A tryptophan, flanked by leucine and arginine on a helix, marks the binding site on this acetyltransferase from Bacilli. The binder is a 63-residue miniprotein with three helices and a long loop between the first two. Nothing here is measured: every structure and every effect on binding is a model's prediction.

Target sequence: MMIIHPLAPYRQQVVPLFQRLWGATDMVVSSGQYDIRNLDGFVAVVEQQIVGVLSYVIKPDELEIISLDSLRPNQGIGSQLMHAAEQLVQEQQLQRIAVITTNDNLHALAFYQKRGYQIRAVFPDAVAKARAIKPEIPLVAENGLLIRDELQLAKKIQE

Starting binder: DEEMRRIVEKVLKKLQARGPSGSDNPGLEETYRNMFEAEGVTDEEELERYVDALFELIEEAAQ

Here is the predicted structure of the unmutated complex.
Amino acid sequence: MMIIHPLAPYRQQVVPLFQRLWGATDMVVSSGQYDIRNLDGFVAVVEQQIVGVLSYVIKPDELEIISLDSLRPNQGIGSQLMHAAEQLVQEQQLQRIAVITTNDNLHALAFYQKRGYQIRAVFPDAVAKARAIKPEIPLVAENGLLIRDELQLAKKIQE
Amino acid sequence: DEEMRRIVEKVLKKLQARGPSGSDNPGLEETYRNMFEAEGVTDEEELERYVDALFELIEEAAQ
């Protein structure tokens, strides 16, 4: 049975997991530079094992998802984490929820748009800034697309 | 076994090169699916074994 928990009590487990999985704890996107060591979030837990992580920041009018990591396929982990984040947006009476992904990540674009998110902003060539900090970021994704731009998607939560 | 280990280590390195900002969800799942498919892992049952091995590798590194 999957249970969604706040991230903070699990931080001692999450931080090393991020380091092992991604090789780093910091994240660079057009909206800022963040670190999983000091972000709020949710974790999905099954049988005492973390199977998913969502991290976010709260801004005046919106919750921005900084990372969303589903560690097992086809178990609804991403959807349950998203539901928890959207409920928090409602509880805190924020206007919207937002997320930034890259132009090459077609699955993420489909995933969010199917769930009512709409493209709100495009940051052409924004990955260049991240690559200046992390030169190992590849130029081309496995699907053949350039890893170049960032797109912000957002969903209005309040009626 | 040895081939699976090689592929899993290669995928982990690619994930680490991409970093967390490239893992927007459920993009992580599709990201490693694309990476495994690029290595010839196309069968769903085979993929599940490779994904299990990937996360076993990550868990072992914690020790």
């Amino acid at each position: 049975m999957m249970i969604i928990h706040p991230l903070a009590p699990y931080r001692q487990q999450v931080v090393p997991l991020f380091q092992r999985l991604w090789g780093a704890t910091d994240m660079v996107v057009s909206s800022g530079q963040y670190d999983i060591r000091n972000l709020d979030g949710f974790v999905a837990v099954v049988e005492q094992q973390i199977v998913g992580v969502l991290s976010y920041v709260i801004k005046p009018d919106e919750l921005e998802i900084i990372s969303l990591d589903s560690l097992r396929p086809n178990q609804g982990i991403g959807s349950q984490l998203m539901h928890a984040a959207e409920q928090l947006v409602q509880e805190q009476q924020l206007q919207r929820i937002a997320v930034i992904t890259t132009n090459d990540n077609l699955h993420a674009l489909a995933f969010y748009q199917k769930r009512g998110y709409q493209i709100r902003a495009v940051f052409p060539d924004a990955v260049a800034k991240a690559r200046a900090i992390k030169p190992e970021i590849p130029l081309v994704a496995e699907n053949g697309l350039l890893i170049r731009d960032e797109l912000q998607l957002a969903k209005k939560i309040q009626e | 076994d040895e081939e699976m280990r090689r592929i899993v280590e290669k995928v982990l390195k690619k994930l680490q090169a991409r970093g967390p900002s490239g893992s927007d969800n459920p993009g992580l799942e599709e990201t490693y699916r694309n990476m495994f498919e690029a290595e010839g892992v196309t069968d769903e049952e085979e993929l599940e074994r490779y994904v299990d091995a990937l996360f076993e590798l990550i868990e072992e590194a914690a020790q």

Each design is compared with the reference, the best binder so far. Target residues are labelled as such; all others belong to the binder.

## Design 1

Problem: Label N25H/A38L as a gain, a loss or neutral for predicted binding.

Solution: Neutral. Loop residue H25 keeps the backbone hydrogen bond to target L68 and adds contacts around target S70. L38, in helix 2, leans on target E142, but K14 loses its salt bridge there, possibly offsetting the additions.

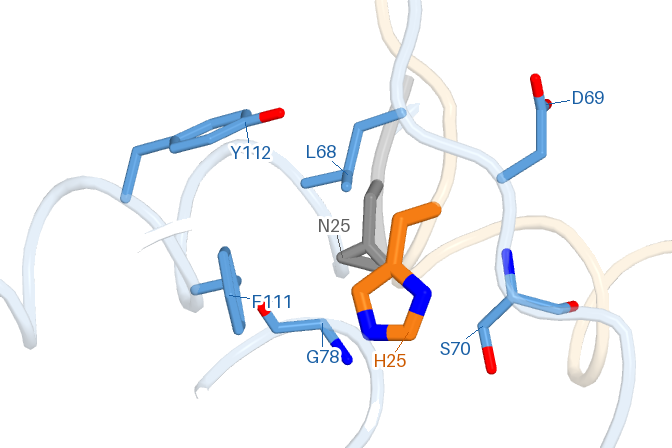
N25H, with the old side chain gray, the new one orange, and target residues including L68, S70 and F111 blue. Only one of the repeated predictions is pictured each time, with dashes for its possible hydrogen bonds; the discussion ignores those that don't recur across predictions.

## Design 2

Problem: Is L28F/I58V likely to gain or lose affinity?

Solution: Likely neither. Loop residue F28 keeps target W22 and trades target D69 for target L21, S70 and L71. V58, in helix 3, loses a hydrogen bond to target R20 but adds contact with target L17.

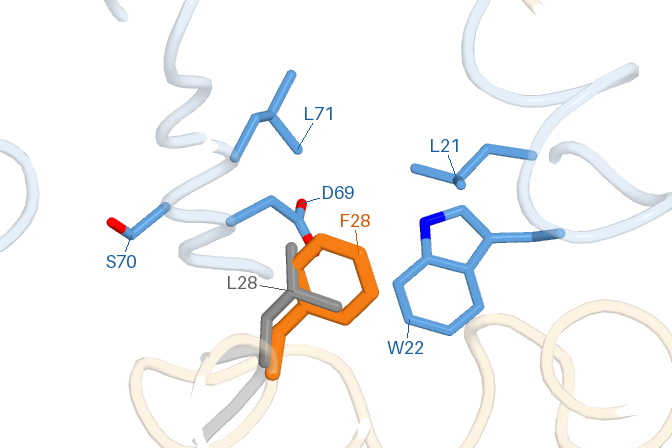
L28F beside target L21, W22 and L71.

## Design 3

Problem: Is predicted binding gained or reduced with K14N/E59D?

Solution: Neither; it is about the same. N14, in helix 1, gives up the salt bridge to target E142, and D59, in helix 3, loses only marginal contacts. That bridge appears dispensable.

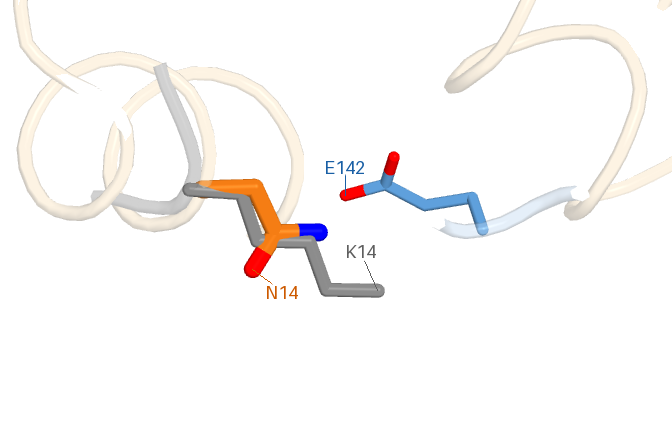
K14N beside target E142.

## Design 4

Problem: Classify Q16F/P20Y as a predicted gain, loss or neutral change.

Solution: Loss. In the reference, Q16 in helix 1 hydrogen-bonds to the backbone of target R20, and loop residue P20 nestles against target F18, W22 and M27. The variant cannot be placed reliably, so crowding by the new rings is only a guess.

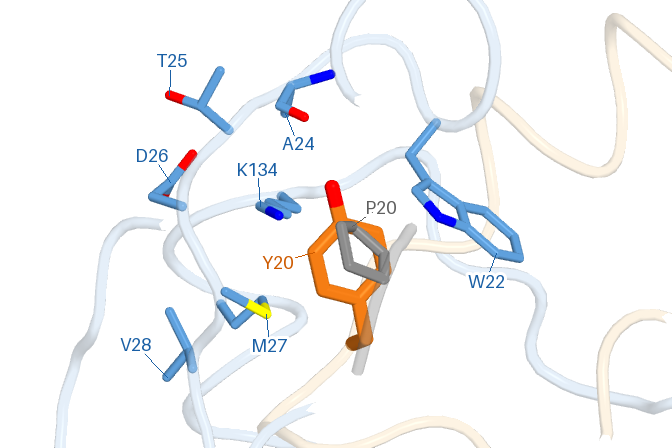
P20Y, laid onto the earlier design's pose, near target W22 and M27.

## Design 5

Problem: Assess whether N25H/N34F is likely to gain or lose affinity.

Solution: Affinity is expected to hold. H25 again preserves the backbone bond to target L68 and adds nearby contacts, while F34 in helix 2 meets target E142 and N143. Extra contact brings no clear benefit.

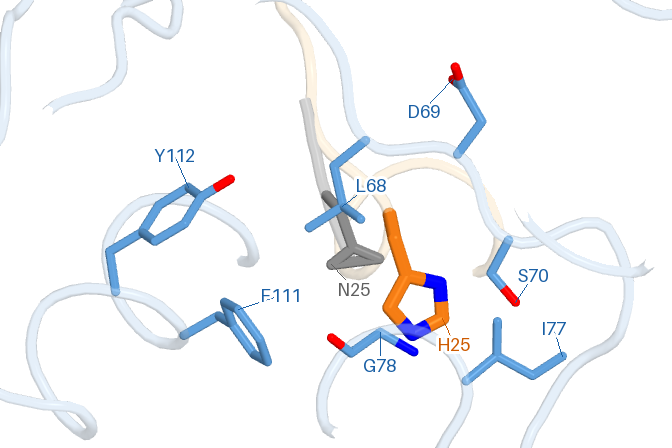
N25H among target L68, S70 and G78.

## Design 6

Problem: Is modelled binding gained or reduced with N34E?

Solution: Gained. Position 34 only grazes the region of target E142 before and after, so the contacts do not explain the improvement. N34E is carried forward.

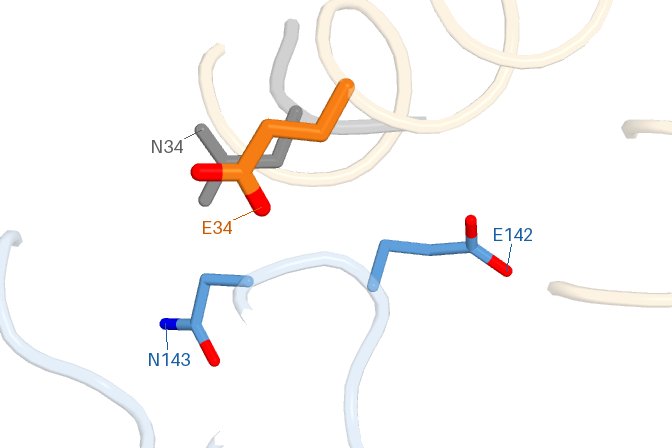
N34E near target E142 and N143.

## Design 7

Problem: Label N25W/A61I as a gain, a loss or neutral for predicted binding.

Solution: Loss. W25 touches target L68 without the backbone bond, and P26 loses contact with that leucine. I61, in helix 3, gains a bond to target R20 but leaves target P16. The bulky tryptophan may displace the loop.

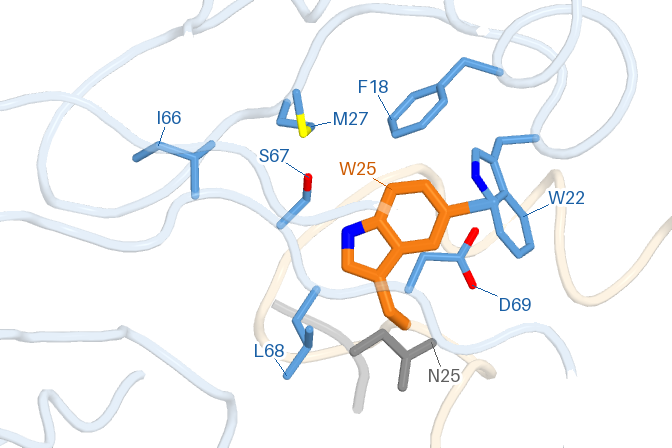
N25W near target W22, S67 and L68.

## Design 8

Problem: Is L12V/N25I expected to gain or lose affinity?

Solution: Expected to lose it. The shorter V12, in helix 1, scarcely reaches target R20, and I25 loses the backbone bond to target L68. Either could be responsible.

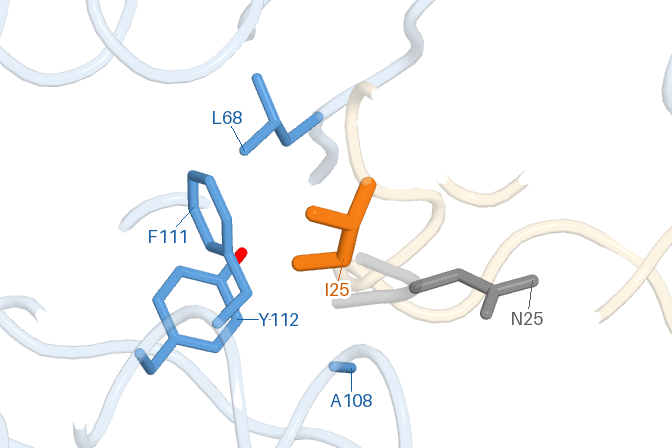
N25I near target L68 and F111, with the old binder laid onto the new pose.

## Design 9

Problem: Is predicted binding gained or reduced with S23L/Y32W?

Solution: Gained. W32, in helix 2, rests on target L71, whereas tyrosine only brushes target P73. Loop position 23 loses its bond to the backbone of target I100, but S21 gains one to target V28. Covering a leucine with a broad ring plausibly helps, though neither mutation is tested alone. Both are kept.

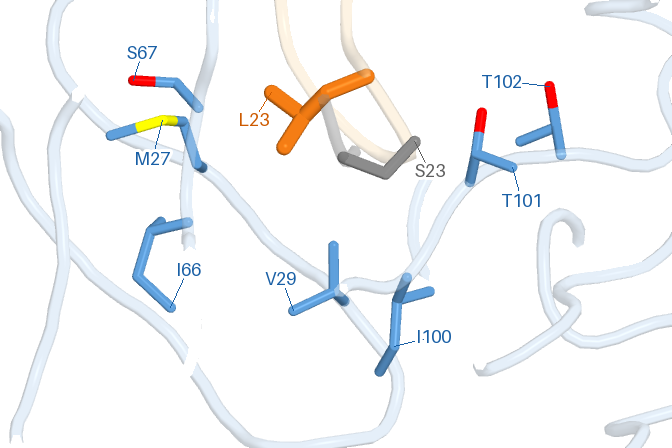
S23L near target M27, I100 and T102.

## Design 10

Problem: Classify E30K/E60K as a predicted gain, loss or neutral change.

Solution: A large loss. K30, in helix 2, still meets target H107, while K60, in helix 3, loses a faint contact with target R20. Hydrogen bonds from D24 to target Y112 and from L57 to target R20 disappear. Reversing two negative charges may be unfavorable near the target's basic residues.

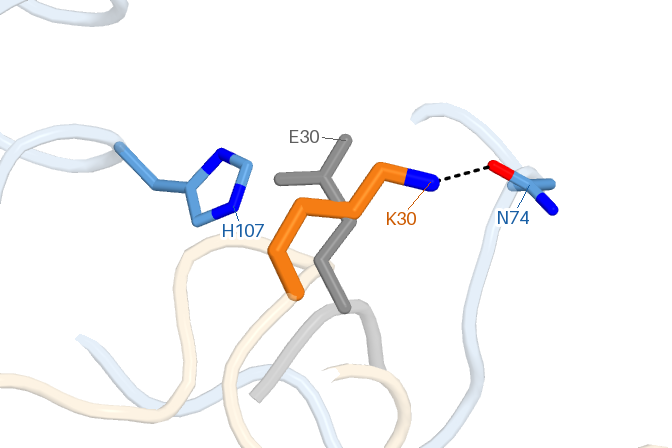
E30K with target N74 and H107.

## Design 11

Problem: Assess whether P20Y/E30N is likely to gain or lose affinity.

Solution: It is predicted to lose a great deal. Y20 and N30 keep their neighbors and add hydrogen bonds to target L68 and H107, respectively. However, A17, S21 and L57 all lose theirs, suggesting that local gains come at the expense of the wider fit.

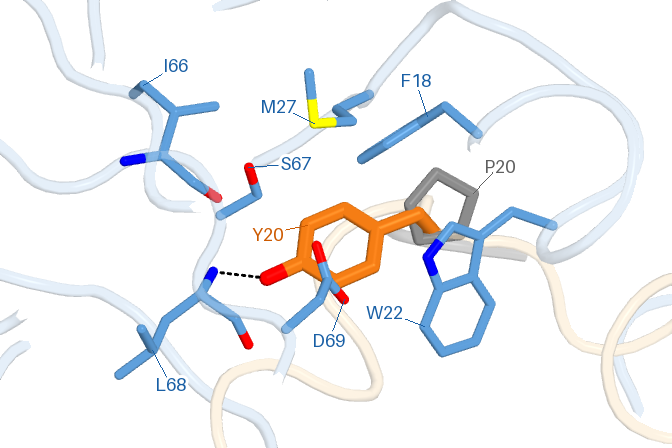
P20Y among target F18, W22, M27 and L68.

## Design 12

Problem: Is modelled binding gained or reduced with L23F/E59L?

Solution: Gained. Where leucine only skims target N105, F23 lies against both target N105 and W22, plausibly benefiting from contact between aromatic rings. L59 stays against target Q49 without glutamate's hydrogen bond. Credit cannot be divided, and both mutations enter the reference.

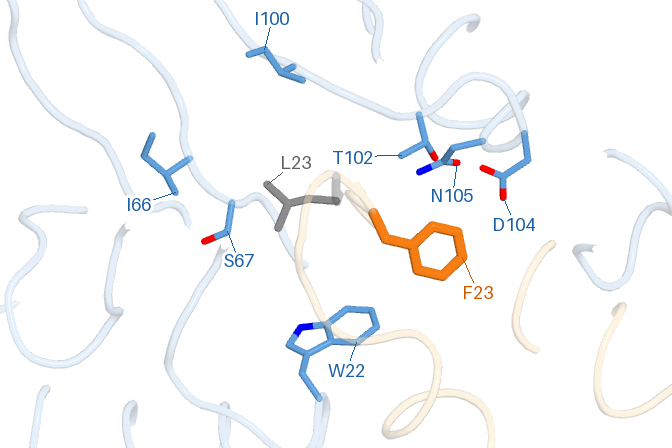
L23F beside target W22 and N105.

## Design 13

Problem: Label F23Y/N25M as a gain, a loss or neutral for predicted binding.

Solution: Loss. Y23 leaves target W22 for target T102 and V127, while M25 forfeits backbone bonds to target L68 and S70. The loop seems to settle into a poorer arrangement.

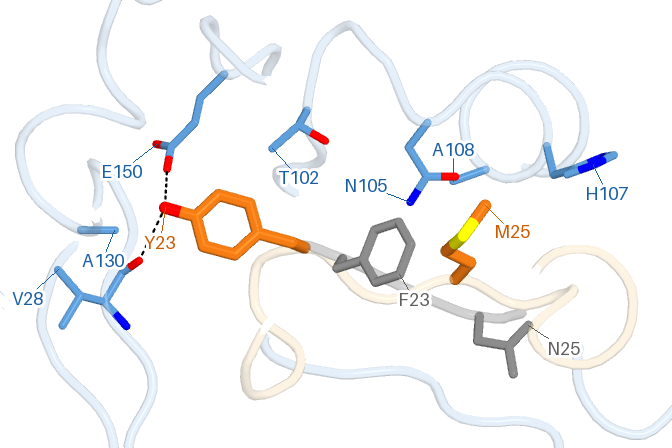
F23Y/N25M near target T102, N105 and A108.

## Design 14

Problem: Is D24L/E60F likely to gain or lose affinity?

Solution: Predicted affinity falls sharply. Loop residue D24 hydrogen-bonds to target Y112, which a leucine side chain cannot do, and L24 shifts toward target V29 and T101. F60 finds no lasting contact. Losing a polar anchor may be the main cost.

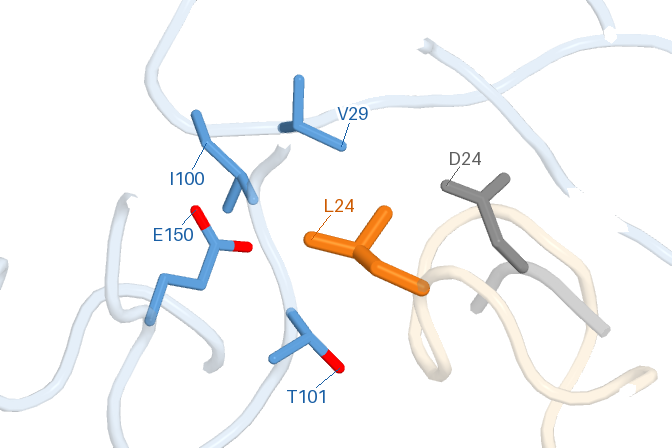
D24L near target V29, T101 and E150, with the old binder laid onto the new pose.

## Design 15

Problem: Is predicted binding gained or reduced with L12N/E29M?

Solution: Greatly reduced. N12 replaces packing against target R20 and L21 with hydrogen bonds to that arginine, while loop position 29 stays on target P73. The new polar contacts probably fail to repay the lost hydrophobic ones, though M29 may contribute.

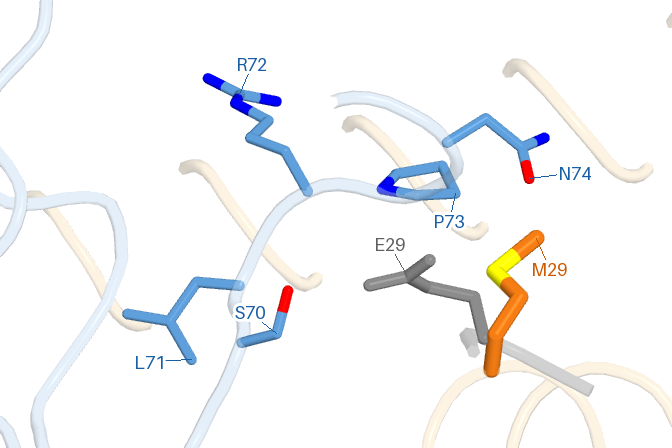
E29M beside target R72 and P73.

## Design 16

Problem: Classify S21M/E30R as a predicted gain, loss or neutral change.

Solution: Loss. Loop residue M21 gives up serine's bond to the backbone of target V28 and meets target I137 instead. R30 remains against target H107 with its charge reversed. Either change may hurt.

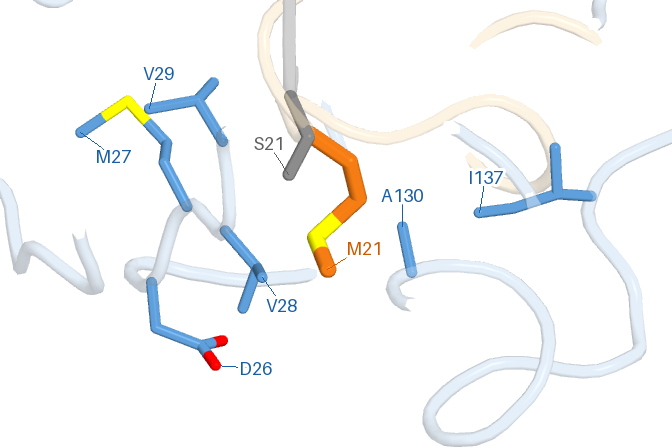
S21M near target V28 and I137.

## Design 17

Problem: Assess whether P26N/I58M is likely to gain or lose affinity.

Solution: A large loss is expected. Loop residue P26 fits against target L68, A108 and F111 and shares a backbone bond with target G78; N26 holds none of these. M58 keeps target L21 but leaves target L17 and R20. Both hydrophobic patches appear weakened.

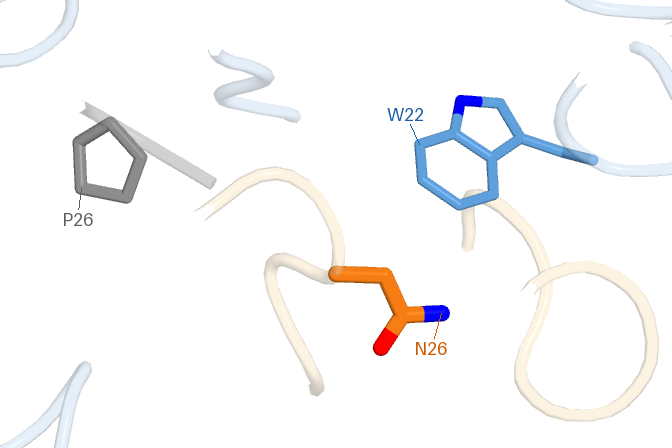
P26N with target W22, the old binder laid onto the new pose.

## What the target wants

The best binder is design 12, which carries S23F/Y32W/N34E/E59L and is predicted to bind far better than the start.

Final binder: DEEMRRIVEKVLKKLQARGPSGFDNPGLEETWREMFEAEGVTDEEELERYVDALFELILEAAQ

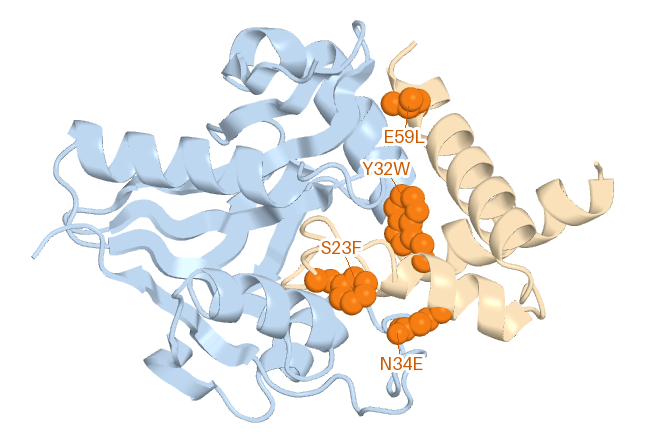
The final complex, with the target pale blue, the binder pale orange and side chains that differ from the start as orange spheres.

The predictions favor a closely fitted loop. It places P20 and aromatic F23 against target W22, small polar S21 at target V28, and D24 within hydrogen-bonding reach of target Y112. Asparagine or histidine at position 25 preserves backbone pairing with target L68, and P26 supplies a nonpolar ring beside target F111.

On the helices, they favor hydrophobic residues at 12 and 58 against target R20 and L21, tryptophan at 32 against target L71, and glutamates at 30 and 34, both contacting target H107 in the final model.

They disfavor tyrosine at 20; tryptophan, isoleucine or methionine at 25; asparagine at 12 or 26; nonpolar residues at 21 or 24; and removing the negative charge at 30 or 60. Apart from N34E, these preferences are all inferred from paired mutations, so each position's share remains uncertain.